# Mutations in an antibody Fv modelled against a toxin

The target is a protein named Toxin, possibly shown here as a single domain.

Target sequence: MANYNLSTKAQHDLIAIYKYGIKFFGQSPATSYLQELENFLIELSDRPTLAKDASTIANGLKFYNYKAHVIFYHFENGNEIYVLRVLGKRMNFIEHL

Starting Fv, numbered sequentially along each chain: VH: QVQLVESGPGLVQPSQSLSITCTVSGFSLKDSIIHWVRQSPGKGLEWLGVIIVSILKIYNAAFISRLSITKDNSKSQVFFKMNSLQPNDTAVYYCDRTNDETWALEYWGQGTLVTVSA VL: DVLMTQSPLSLPVSLGDQASISCRSSQTLLNGNGDTYLEWYLQKPGQSPKLLIYKASNRLYGVPDRFSGSGSGTDFTLKISRVEAEDLGVYYCFQNLLLPYTFGGGTKLEIK

Backbone model:
Amino acid sequence: MANYNLSTKAQHDLIAIYKYGIKFFGQSPATSYLQELENFLIELSDRPTLAKDASTIANGLKFYNYKAHVIFYHFENGNEIYVLRVLGKRMNFIEHL
Amino acid sequence: QVQLVESGPGLVQPSQSLSITCTVSGFSLKDSIIHWVRQSPGKGLEWLGVIIVSILKIYNAAFISRLSITKDNSKSQVFFKMNSLQPNDTAVYYCDRTNDETWALEYWGQGTLVTVSA
Amino acid sequence: DVLMTQSPLSLPVSLGDQASISCRSSQTLLNGNGDTYLEWYLQKPGQSPKLLIYKASNRLYGVPDRFSGSGSGTDFTLKISRVEAEDLGVYYCFQNLLLPYTFGGGTKLEIK
């Protein structure tokens, strides 16, 4: 069972990541990246101590640097995480949050 | 040659669940993008959702509470499940493979008619 | 949801005529990357829809060159330079930029 939910914007972020991955690395690496990301989101939900604090941006907001991207999320009831965005590390996070 | 074939129940009673299997051949399902679309006299063509991998399944918000799309790469099958059917869900249901670069619905199955009795 | 409005609803023609079908979206389909995410499909009686044009103006391999797509932003046109009997059916525009993806209501190309 997945312990995460994605916002509409996070779903769009994953589509963009997948399209980028196909174009520059091929379909198999792009698919593998998303599968690995899913496994990591489950780990984030199970391990609250991994969370980095982003409360300067919004109350309760957490983040984690994952490979080429930054995951922005918060915890919900029942040890689930709500993923708000998955952004490239070179993006201006304030403009996209 | 690329093929998609939808297999569904034909007739469904109101409030029951719909299950459709899309069986594919001529390409690898593992890395493919599969959309679901339906066509009805009252609403025309409606996009229902897309699956790439388990984390990237996106449903039309109008259906998200009752729709589930999954796949089994080893069987070359995509599974469409929709709960709580009503008569206005009567339609021809299609699975579609996209062009990888454009999201264009390049390959369509023949469709399967699902009728929800009144 | 992005509304896709096609006109006319029905377009009667004689074989050999030029035909022009309009599709208008309620929001721009131009992405920041410069691509326009608008497609055209033809559905013949008893068949599944078939892709003709993607990204507003690109013909799918094997589509006759009498079909041409144009437009950007919110206003799009499909033209058929000389209608043949095999071109008769219902034409749909489709946008795949903004979720949920949406189809137009269709334009029936039929003999006068």
């Amino acid at each position: 069972m997945a312990n995460y939910n994605l916002s509409t914007k996070a779903q769009h972020d994953l589509i963009a990541i997948y399209k980028y991955g196909i174009k520059f690395f091929g379909q198999s690496p792009a698919t593998s990246y998303l599968q690995e990301l899913e496994n990591f989101l489950i780990e984030l939900s199970d391990r609250p101590t991994l969370a980095k604090d982003a409360s300067t941006i919004a109350n309760g907001l957490k983040f984690y640097n994952y490979k080429a991207h930054v995951i922005f999320y918060h915890f919900e009831n029942g040890n689930e995480i709500y993923v708000l965005r998955v952004l490239g590390k070179r993006m201006n996070f304030i403009e996209h949050l | 040659q690329v093929q998609l074939v939808e297999s569904g129940p034909g007739l469904v009673q109101p409030s029951q669940s719909l299950s459709i299997t899309c069986t594919v051949s001529g390409f690898s399902l593992k890395d493919s993008i599969i959309h679901w679309v339906r066509q009805s006299p009252g609403k025309g063509l409606e996009w229902l959702g897309v699956i790439i991998v388990s984390i990237l399944k996106i449903y039309n918000a109008a259906f998200i509470s009752r729709l589930s799309i999954t796949k089994d790469n080893s069987k070359s099958q995509v599974f469409f499940k929709m709960n709580s059917l009503q008569p206005n869900d009567t339609a021809v249901y299609y699975c579609d493979r996209t062009n990888d670069e454009t999201w264009a619905l390049e390959y369509w199955g023949q469709g399967t008619l699902v009728t929800v009795s009144a | 949801d992005v509304l896709m409005t096609q006109s006319p609803l029905s377009l009667p023609v004689s074989l050999g005529d030029q035909a022009s079908i309009s599709c208008r979206s309620s929001q721009t389909l131009l992405n920041g990357n410069g691509d326009t995410y608008l497609e055209w499909y033809l559905q013949k009686p008893g068949q599944s829809p078939k892709l003709l044009i993607y990204k507003a103006s690109n013909r799918l391999y094997g589509v006759p060159d009498r079909f041409s797509g144009s437009g950007s932003g919110t206003d799009f046109t499909l033209k058929i330079s000389r209608v043949e009997a095999e071109d008769l059916g219902v034409y749909y525009c489709f946008q795949n930029l903004l979720l949920p993806y949406t189809f137009g209501g269709g334009t029936k190309l039929e003999i006068k």

All structures and changes in binding described here come from computation, not from measurement.

## Round 1

The first mutation puts glutamine in place of light-chain Leu99, a CDR-L3 residue that rests against target His12 and Ile15. The variant is a better predicted binder and becomes the current lead.

The antibody shifts, leaving Gln99 just grazing target Tyr18 and Lys19. Heavy-chain Ile55 gains a backbone hydrogen bond to target Glu38, while heavy-chain Asp31 loses one to target Gln27. The benefit probably comes from this repositioning, since glutamine itself touches so little.

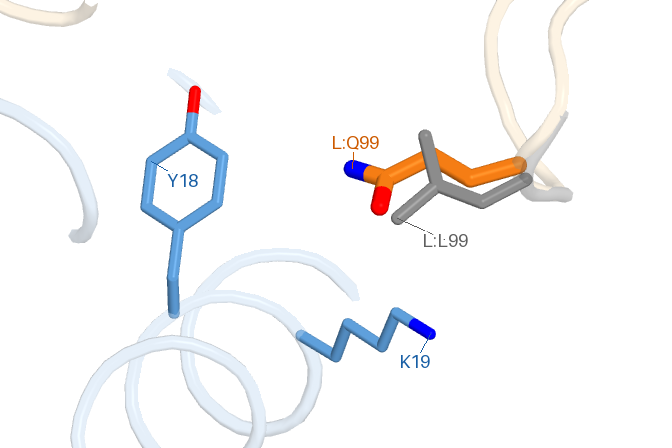
Glutamine in place of light-chain Leu99 near target Tyr18 and Lys19, with the earlier binder overlaid on the new pose (old side chain gray, new orange, target residues blue). Only one of the repeated predictions is pictured each time, with dashes for its possible hydrogen bonds; a bond that most other predictions lack is treated as absent in the text.

## Round 2

Aspartate is tried in place of light-chain Asn31 in CDR-L1, which hydrogen-bonds to the backbone of target Ile22 and lies against Lys23. The modelled interaction gets weaker, and the current lead stands.

Asp31 holds no lasting contact, and several heavy-chain contacts revert to their starting pattern. Asparagine can donate a hydrogen bond to a backbone carbonyl and charged aspartate cannot, which may explain the loss.

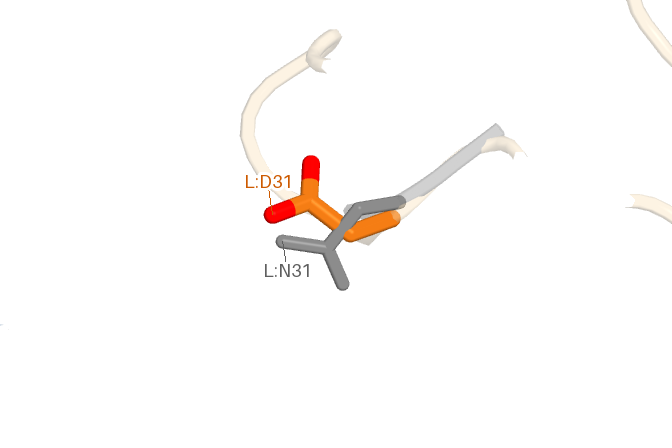
Aspartate in place of light-chain Asn31, with the earlier binder overlaid and no target residue near enough to draw.

## Round 3

Two CDR-H2 mutations come together: leucine in place of heavy-chain Val53, which contacts target Gln35, and arginine in place of heavy-chain Lys57, which brushes target Ile15. The pair outperforms the current lead in silico, and both are carried forward.

Leu53 reaches target Leu34 as well as Gln35, while heavy-chain Ile52 lets go of Leu34. Arg57 remains peripheral. The longer nonpolar side chain at 53 plausibly helps, but this round cannot separate the two mutations.

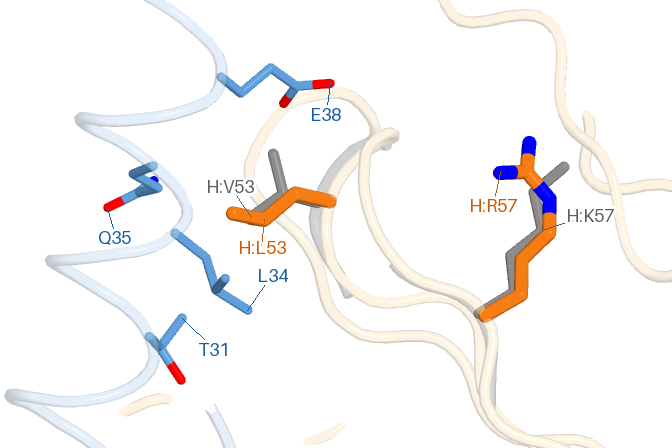
Leucine in place of heavy-chain Val53 and arginine in place of heavy-chain Lys57, with target Thr31, Leu34, Gln35 and Glu38.

## Round 4

This round combines proline in place of heavy-chain Leu56 with serine in place of light-chain Asn31. Leu56 nestles among target Leu14, Ile15, Tyr18 and Leu34, and Asn31 engages target Ile22 and Lys23. The result is a much poorer predicted binder, and neither mutation is kept.

Ser31 hydrogen-bonds to the backbone of target Ile22 and Lys23, but Pro56 touches only target Gln11. Heavy-chain Ile55 also loses target Tyr4, Leu37 and Glu38. New hydrogen bonds elsewhere apparently cannot offset the lost hydrophobic packing, although neither mutation is tested alone.

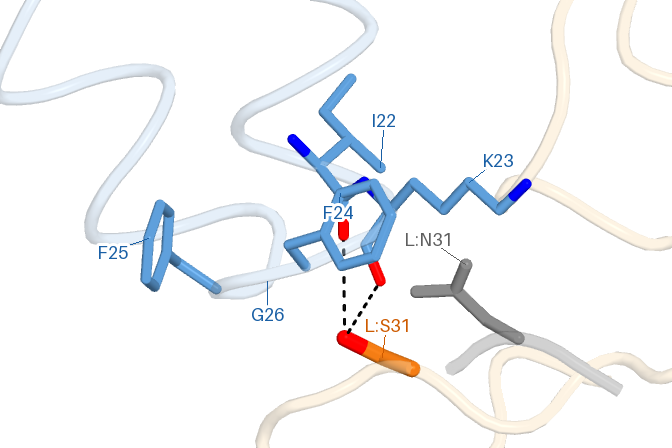
Serine in place of light-chain Asn31, with target Ile22, Lys23, Phe24, Phe25 and Gly26.

## Round 5

Isoleucine goes in place of light-chain Gln99, which only skims target Lys19. The modelled interaction gets much weaker, so glutamine stays.

Ile99 settles on target His12 and Ile15, as the original leucine did, and its backbone hydrogen-bonds to His12. The antibody shifts, with heavy-chain Ile52 losing target Tyr18 and heavy-chain Ile55 losing target Leu14 and Leu37. An aliphatic residue here seems to gain local contacts at the expense of CDR-H2.

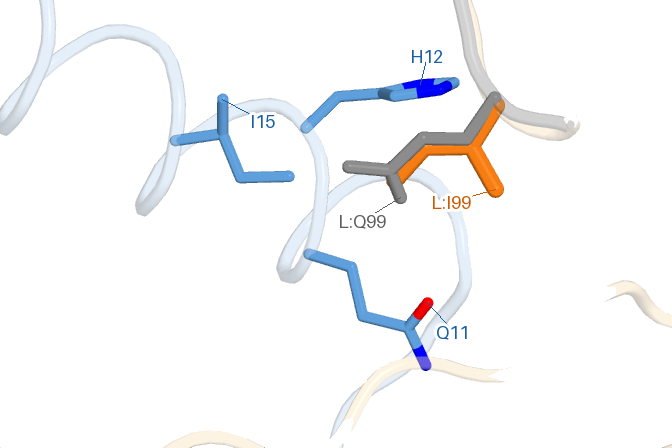
Isoleucine in place of light-chain Gln99 near target Gln11, His12 and Ile15, with the earlier binder overlaid.

## Round 6

The mutation is valine in place of heavy-chain Ile58, a CDR-H2 residue lying on target Ile15 and Tyr18. It underperforms in silico and is dropped.

The antibody adopts a different pose, with Val58 against target Gln11. One carbon shorter than isoleucine, valine may be too small to span Ile15 and Tyr18.

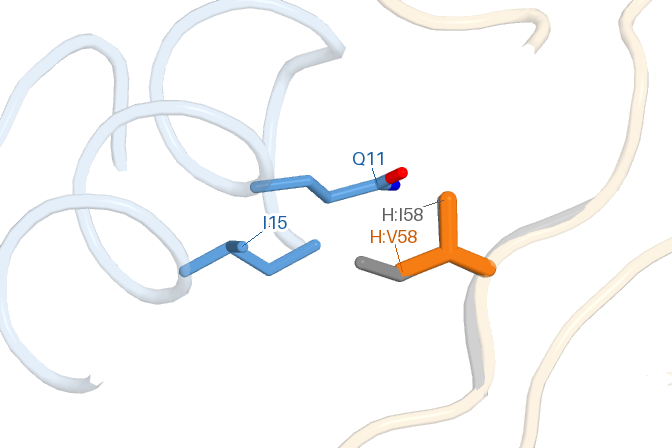
Valine in place of heavy-chain Ile58 near target Gln11 and Ile15, with the earlier binder overlaid.

## Round 7

Histidine is introduced in place of heavy-chain Leu53, which sits against target Leu34 and Gln35. This design is a far poorer predicted binder than the current lead and is set aside.

In an altered pose, His53 hydrogen-bonds to target Tyr18 and leans on Thr31. A flat, polar ring probably suits the surface around Leu34 less well than an aliphatic side chain.

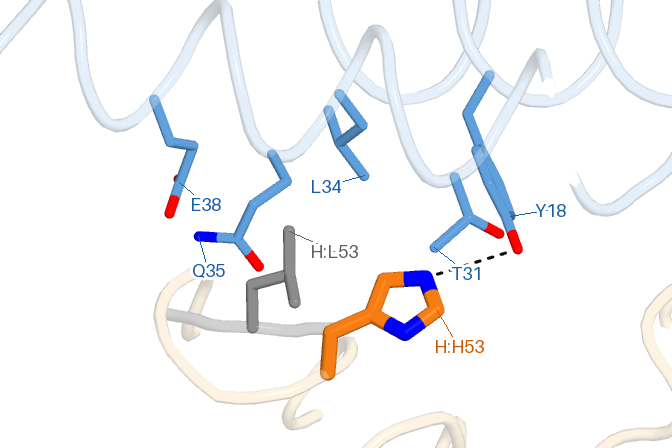
Histidine in place of heavy-chain Leu53, with target Tyr18, Thr31, Leu34, Gln35 and Glu38.

## Round 8

Valine returns in place of heavy-chain Leu53, the partner of target Leu34 and Gln35, while heavy-chain Arg57 is retained. The modelled interaction gets weaker, and leucine remains.

Val53 reaches only Gln35, and heavy-chain Ile52 takes up Leu34 again. This reversal isolates a contribution from Leu53, probably through its longer reach. Whether Arg57 adds anything is unresolved.

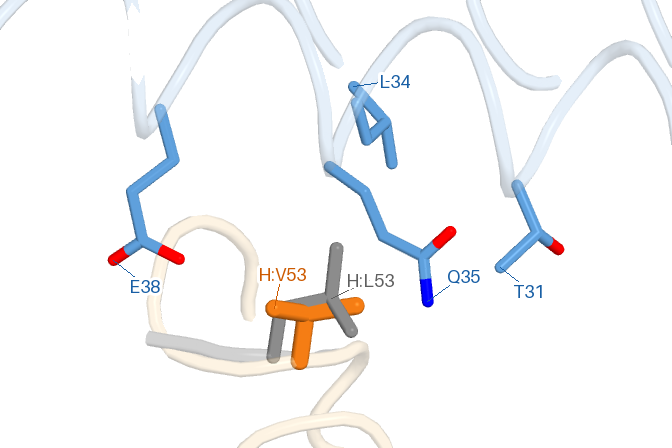
Valine in place of heavy-chain Leu53, with target Thr31, Leu34, Gln35 and Glu38.

## Round 9

Tyrosine is used in place of both light-chain Asn31, which engages target Ile22 and Lys23, and light-chain Gln99, which grazes target Lys19. The variant underperforms by a wide margin in silico and is not retained.

No reliable pose emerges, so the tyrosines cannot be assigned contacts. Their bulk may crowd the interface, but either or both could be responsible.

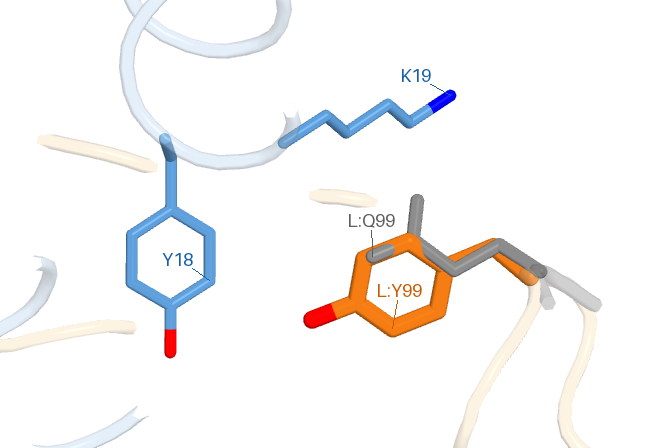
Tyrosine in place of light-chain Gln99 near target Tyr18 and Lys19, with the variant laid onto the earlier design's pose.

## Round 10

This round puts glutamine in place of heavy-chain Asp100, a CDR-H3 residue with no persistent target contact. The modelled interaction gets stronger, and the variant becomes the current lead.

Gln100 only brushes target Thr31, too little to explain the gain. Removing a negative charge at the rim of the interface might help.

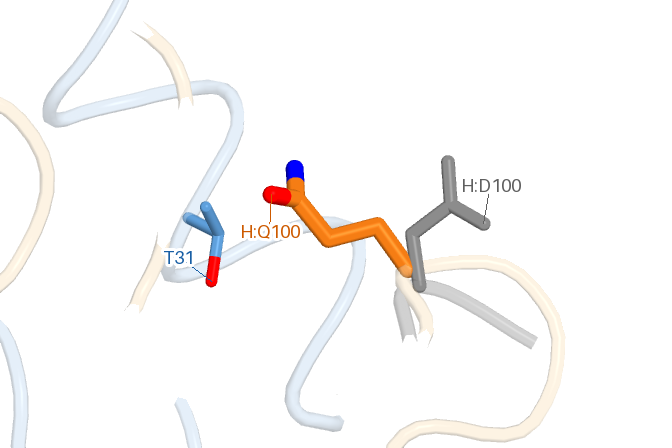
Glutamine in place of heavy-chain Asp100, with target Thr31.

## Round 11

Valine is tested in place of light-chain Leu98, a CDR-L3 residue in faint contact with target Lys23. Predicted binding is essentially unchanged, and the current lead keeps leucine.

Val98 has no stable contact with the target, suggesting that leucine's light touch counts for little.

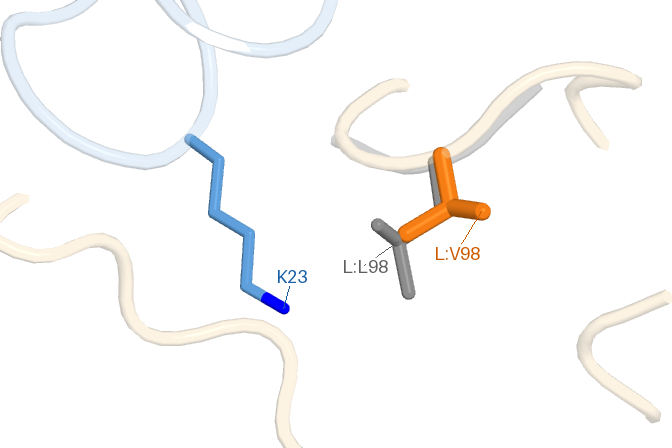
Valine in place of light-chain Leu98, with target Lys23.

## Round 12

Aspartate in place of heavy-chain Ser54 accompanies isoleucine in place of light-chain Gln99. Ser54 skims target Tyr4 and Glu38, and Gln99 now rests on target Lys19. The double mutant is a poorer predicted binder and is discarded.

The pose changes, leaving Asp54 without a steady partner and Ile99 on target Gln11, His12 and Ile15. Repulsion between Asp54 and target Glu38 could contribute, as could isoleucine's apparent preference for the His12 region.

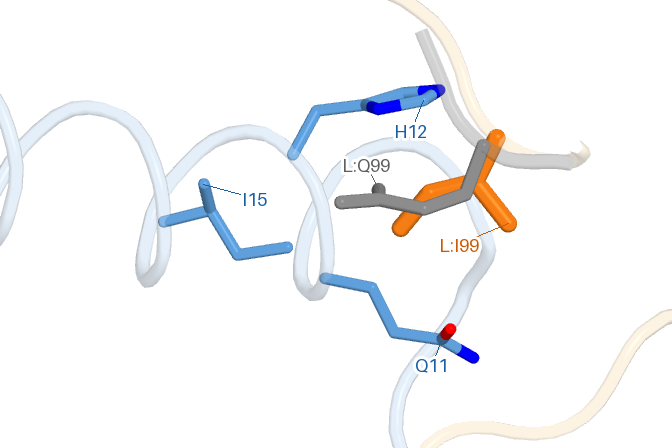
Isoleucine in place of light-chain Gln99 near target Gln11, His12 and Ile15, with the earlier binder overlaid.

## Round 13

Isoleucine in place of light-chain Gln99, which contacts target Lys19, is now the sole mutation. It underperforms heavily in silico, leaving the current lead unchanged.

Ile99 again lies against target His12 and bonds to it through its own backbone, in a different pose. The penalty seen in round 5 thus persists with heavy-chain Gln100 present, probably because isoleucine favors a less suitable orientation.

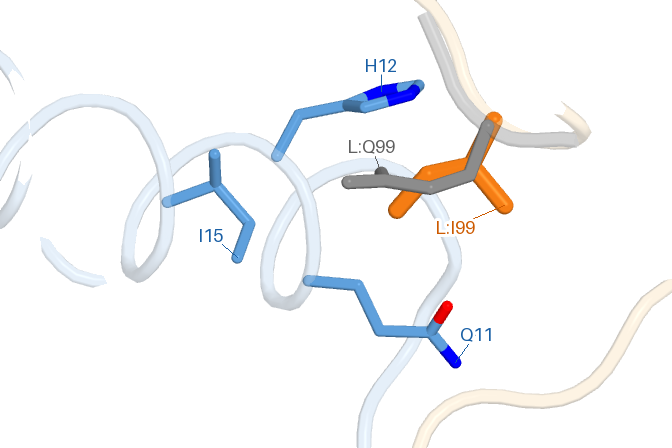
Isoleucine alone in place of light-chain Gln99, overlaid with the earlier binder, beside target Gln11, His12 and Ile15.

## Round 14

Aspartate in place of light-chain Asn31 is revisited, with asparagine still bonded to the backbone of target Ile22 and touching Lys23. The modelled interaction gets far weaker, so asparagine is retained.

Asp31 again finds no lasting partner, and the antibody sits differently. As in round 2, the missing hydrogen-bond donor is a likely cause, and the nearby positive charge of target Lys23 does not appear to compensate.

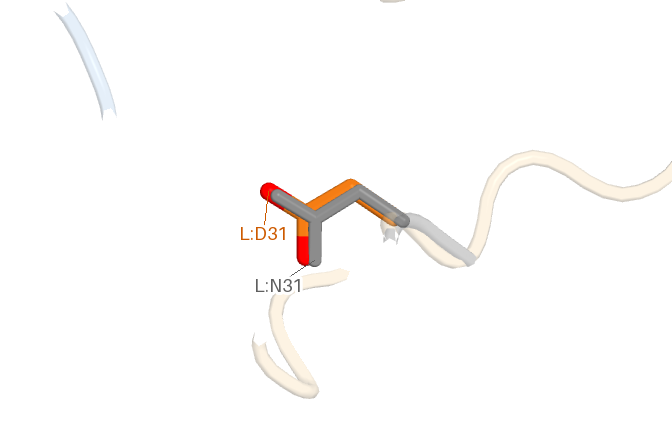
Aspartate in place of light-chain Asn31, overlaid with the earlier binder, with no target residue close enough to show.

## Round 15

Valine in place of heavy-chain Ile58 is paired with isoleucine in place of light-chain Gln99. Ile58 covers target Ile15 and Tyr18, and Gln99 meets target Lys19. The combination is a much poorer predicted binder and goes no further.

In the new pose, Val58 touches target Gln11, and Ile99 touches Gln11 and His12. Both move toward the start of that helix, as each does alone, so neither seems to rescue the other.

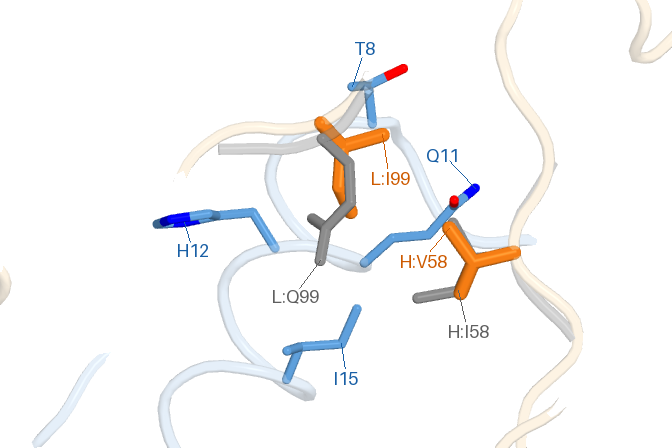
Isoleucine in place of light-chain Gln99 and valine in place of heavy-chain Ile58 near target Thr8, Gln11, His12 and Ile15, with the earlier binder overlaid.

## Round 16

Aspartate is tried alone in place of heavy-chain Ser54, the CDR-H2 residue that grazes target Tyr4 and Glu38. The variant underperforms in silico and is not adopted.

Asp54 makes no sustained contact and the pose differs, consistent with repulsion from target Glu38. The penalties do not simply add, since the double mutant of round 12 loses less than light-chain Ile99 alone.

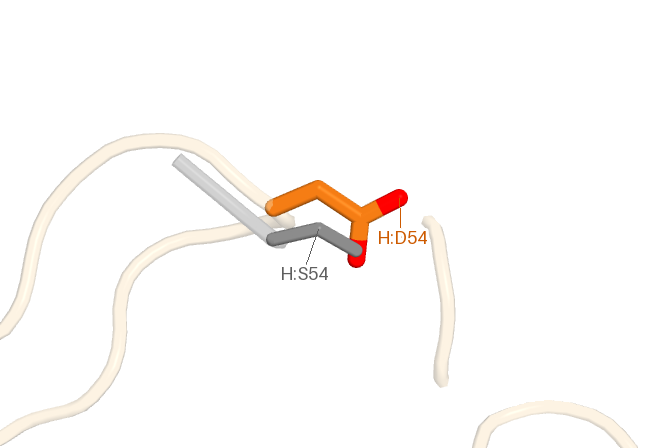
Aspartate in place of heavy-chain Ser54, with the earlier binder overlaid and no target residue within drawing range.

## The resulting design and the target's preferences

The best design comes from round 10 and carries heavy-chain Leu53, Arg57 and Gln100 with light-chain Gln99. It is a far better predicted binder than the starting Fv, and its interface is modelled with confidence.

Final sequence: VH: QVQLVESGPGLVQPSQSLSITCTVSGFSLKDSIIHWVRQSPGKGLEWLGVIILSILRIYNAAFISRLSITKDNSKSQVFFKMNSLQPNDTAVYYCDRTNQETWALEYWGQGTLVTVSA VL: DVLMTQSPLSLPVSLGDQASISCRSSQTLLNGNGDTYLEWYLQKPGQSPKLLIYKASNRLYGVPDRFSGSGSGTDFTLKISRVEAEDLGVYYCFQNLLQPYTFGGGTKLEIK

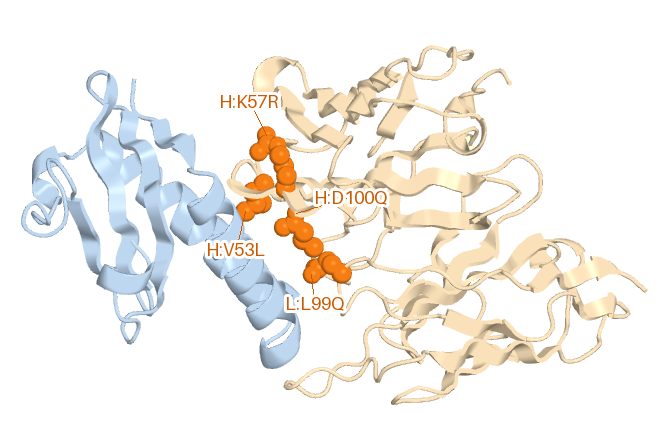
The whole final complex, with the target pale blue, the binder pale orange and side chains that differ from the start as orange spheres.

The predictions favor an aliphatic CDR-H2 on the target's largely hydrophobic helical face. Heavy-chain Ile55 and Leu56 together cover target Tyr4, Leu14, Ile15, Tyr18, Leu34, Leu37 and Glu38, with heavy-chain Ile52 also on Tyr18. Reach appears to matter, as leucine at heavy-chain 53 and isoleucine at heavy-chain 58 each outperform valine in silico.

Around the neighboring target loop, the models favor hydrogen bonds to the backbone. Light-chain Asn31 bonds to target Ile22, light-chain Gly32 to target Lys23, and light-chain Tyr37 to target Gln27, whose partners also include the backbone of light-chain Asn96. Heavy-chain Trp103 adds packing against target Gln27, Ser28 and Thr31. At the margins, glutamine is preferred at light-chain 99 and heavy-chain 100, while light-chain 98 tolerates leucine or valine.

The predictions argue against aspartate at light-chain 31 or heavy-chain 54 and 100, histidine at heavy-chain 53, and leucine or isoleucine at light-chain 99. Proline at heavy-chain 56 and the light-chain tyrosines are also suspect, though seen only in double mutants. Overall, the models favor keeping CDR-H2 seated on target Tyr18 and Leu34 over gaining contacts near target Gln11 and His12.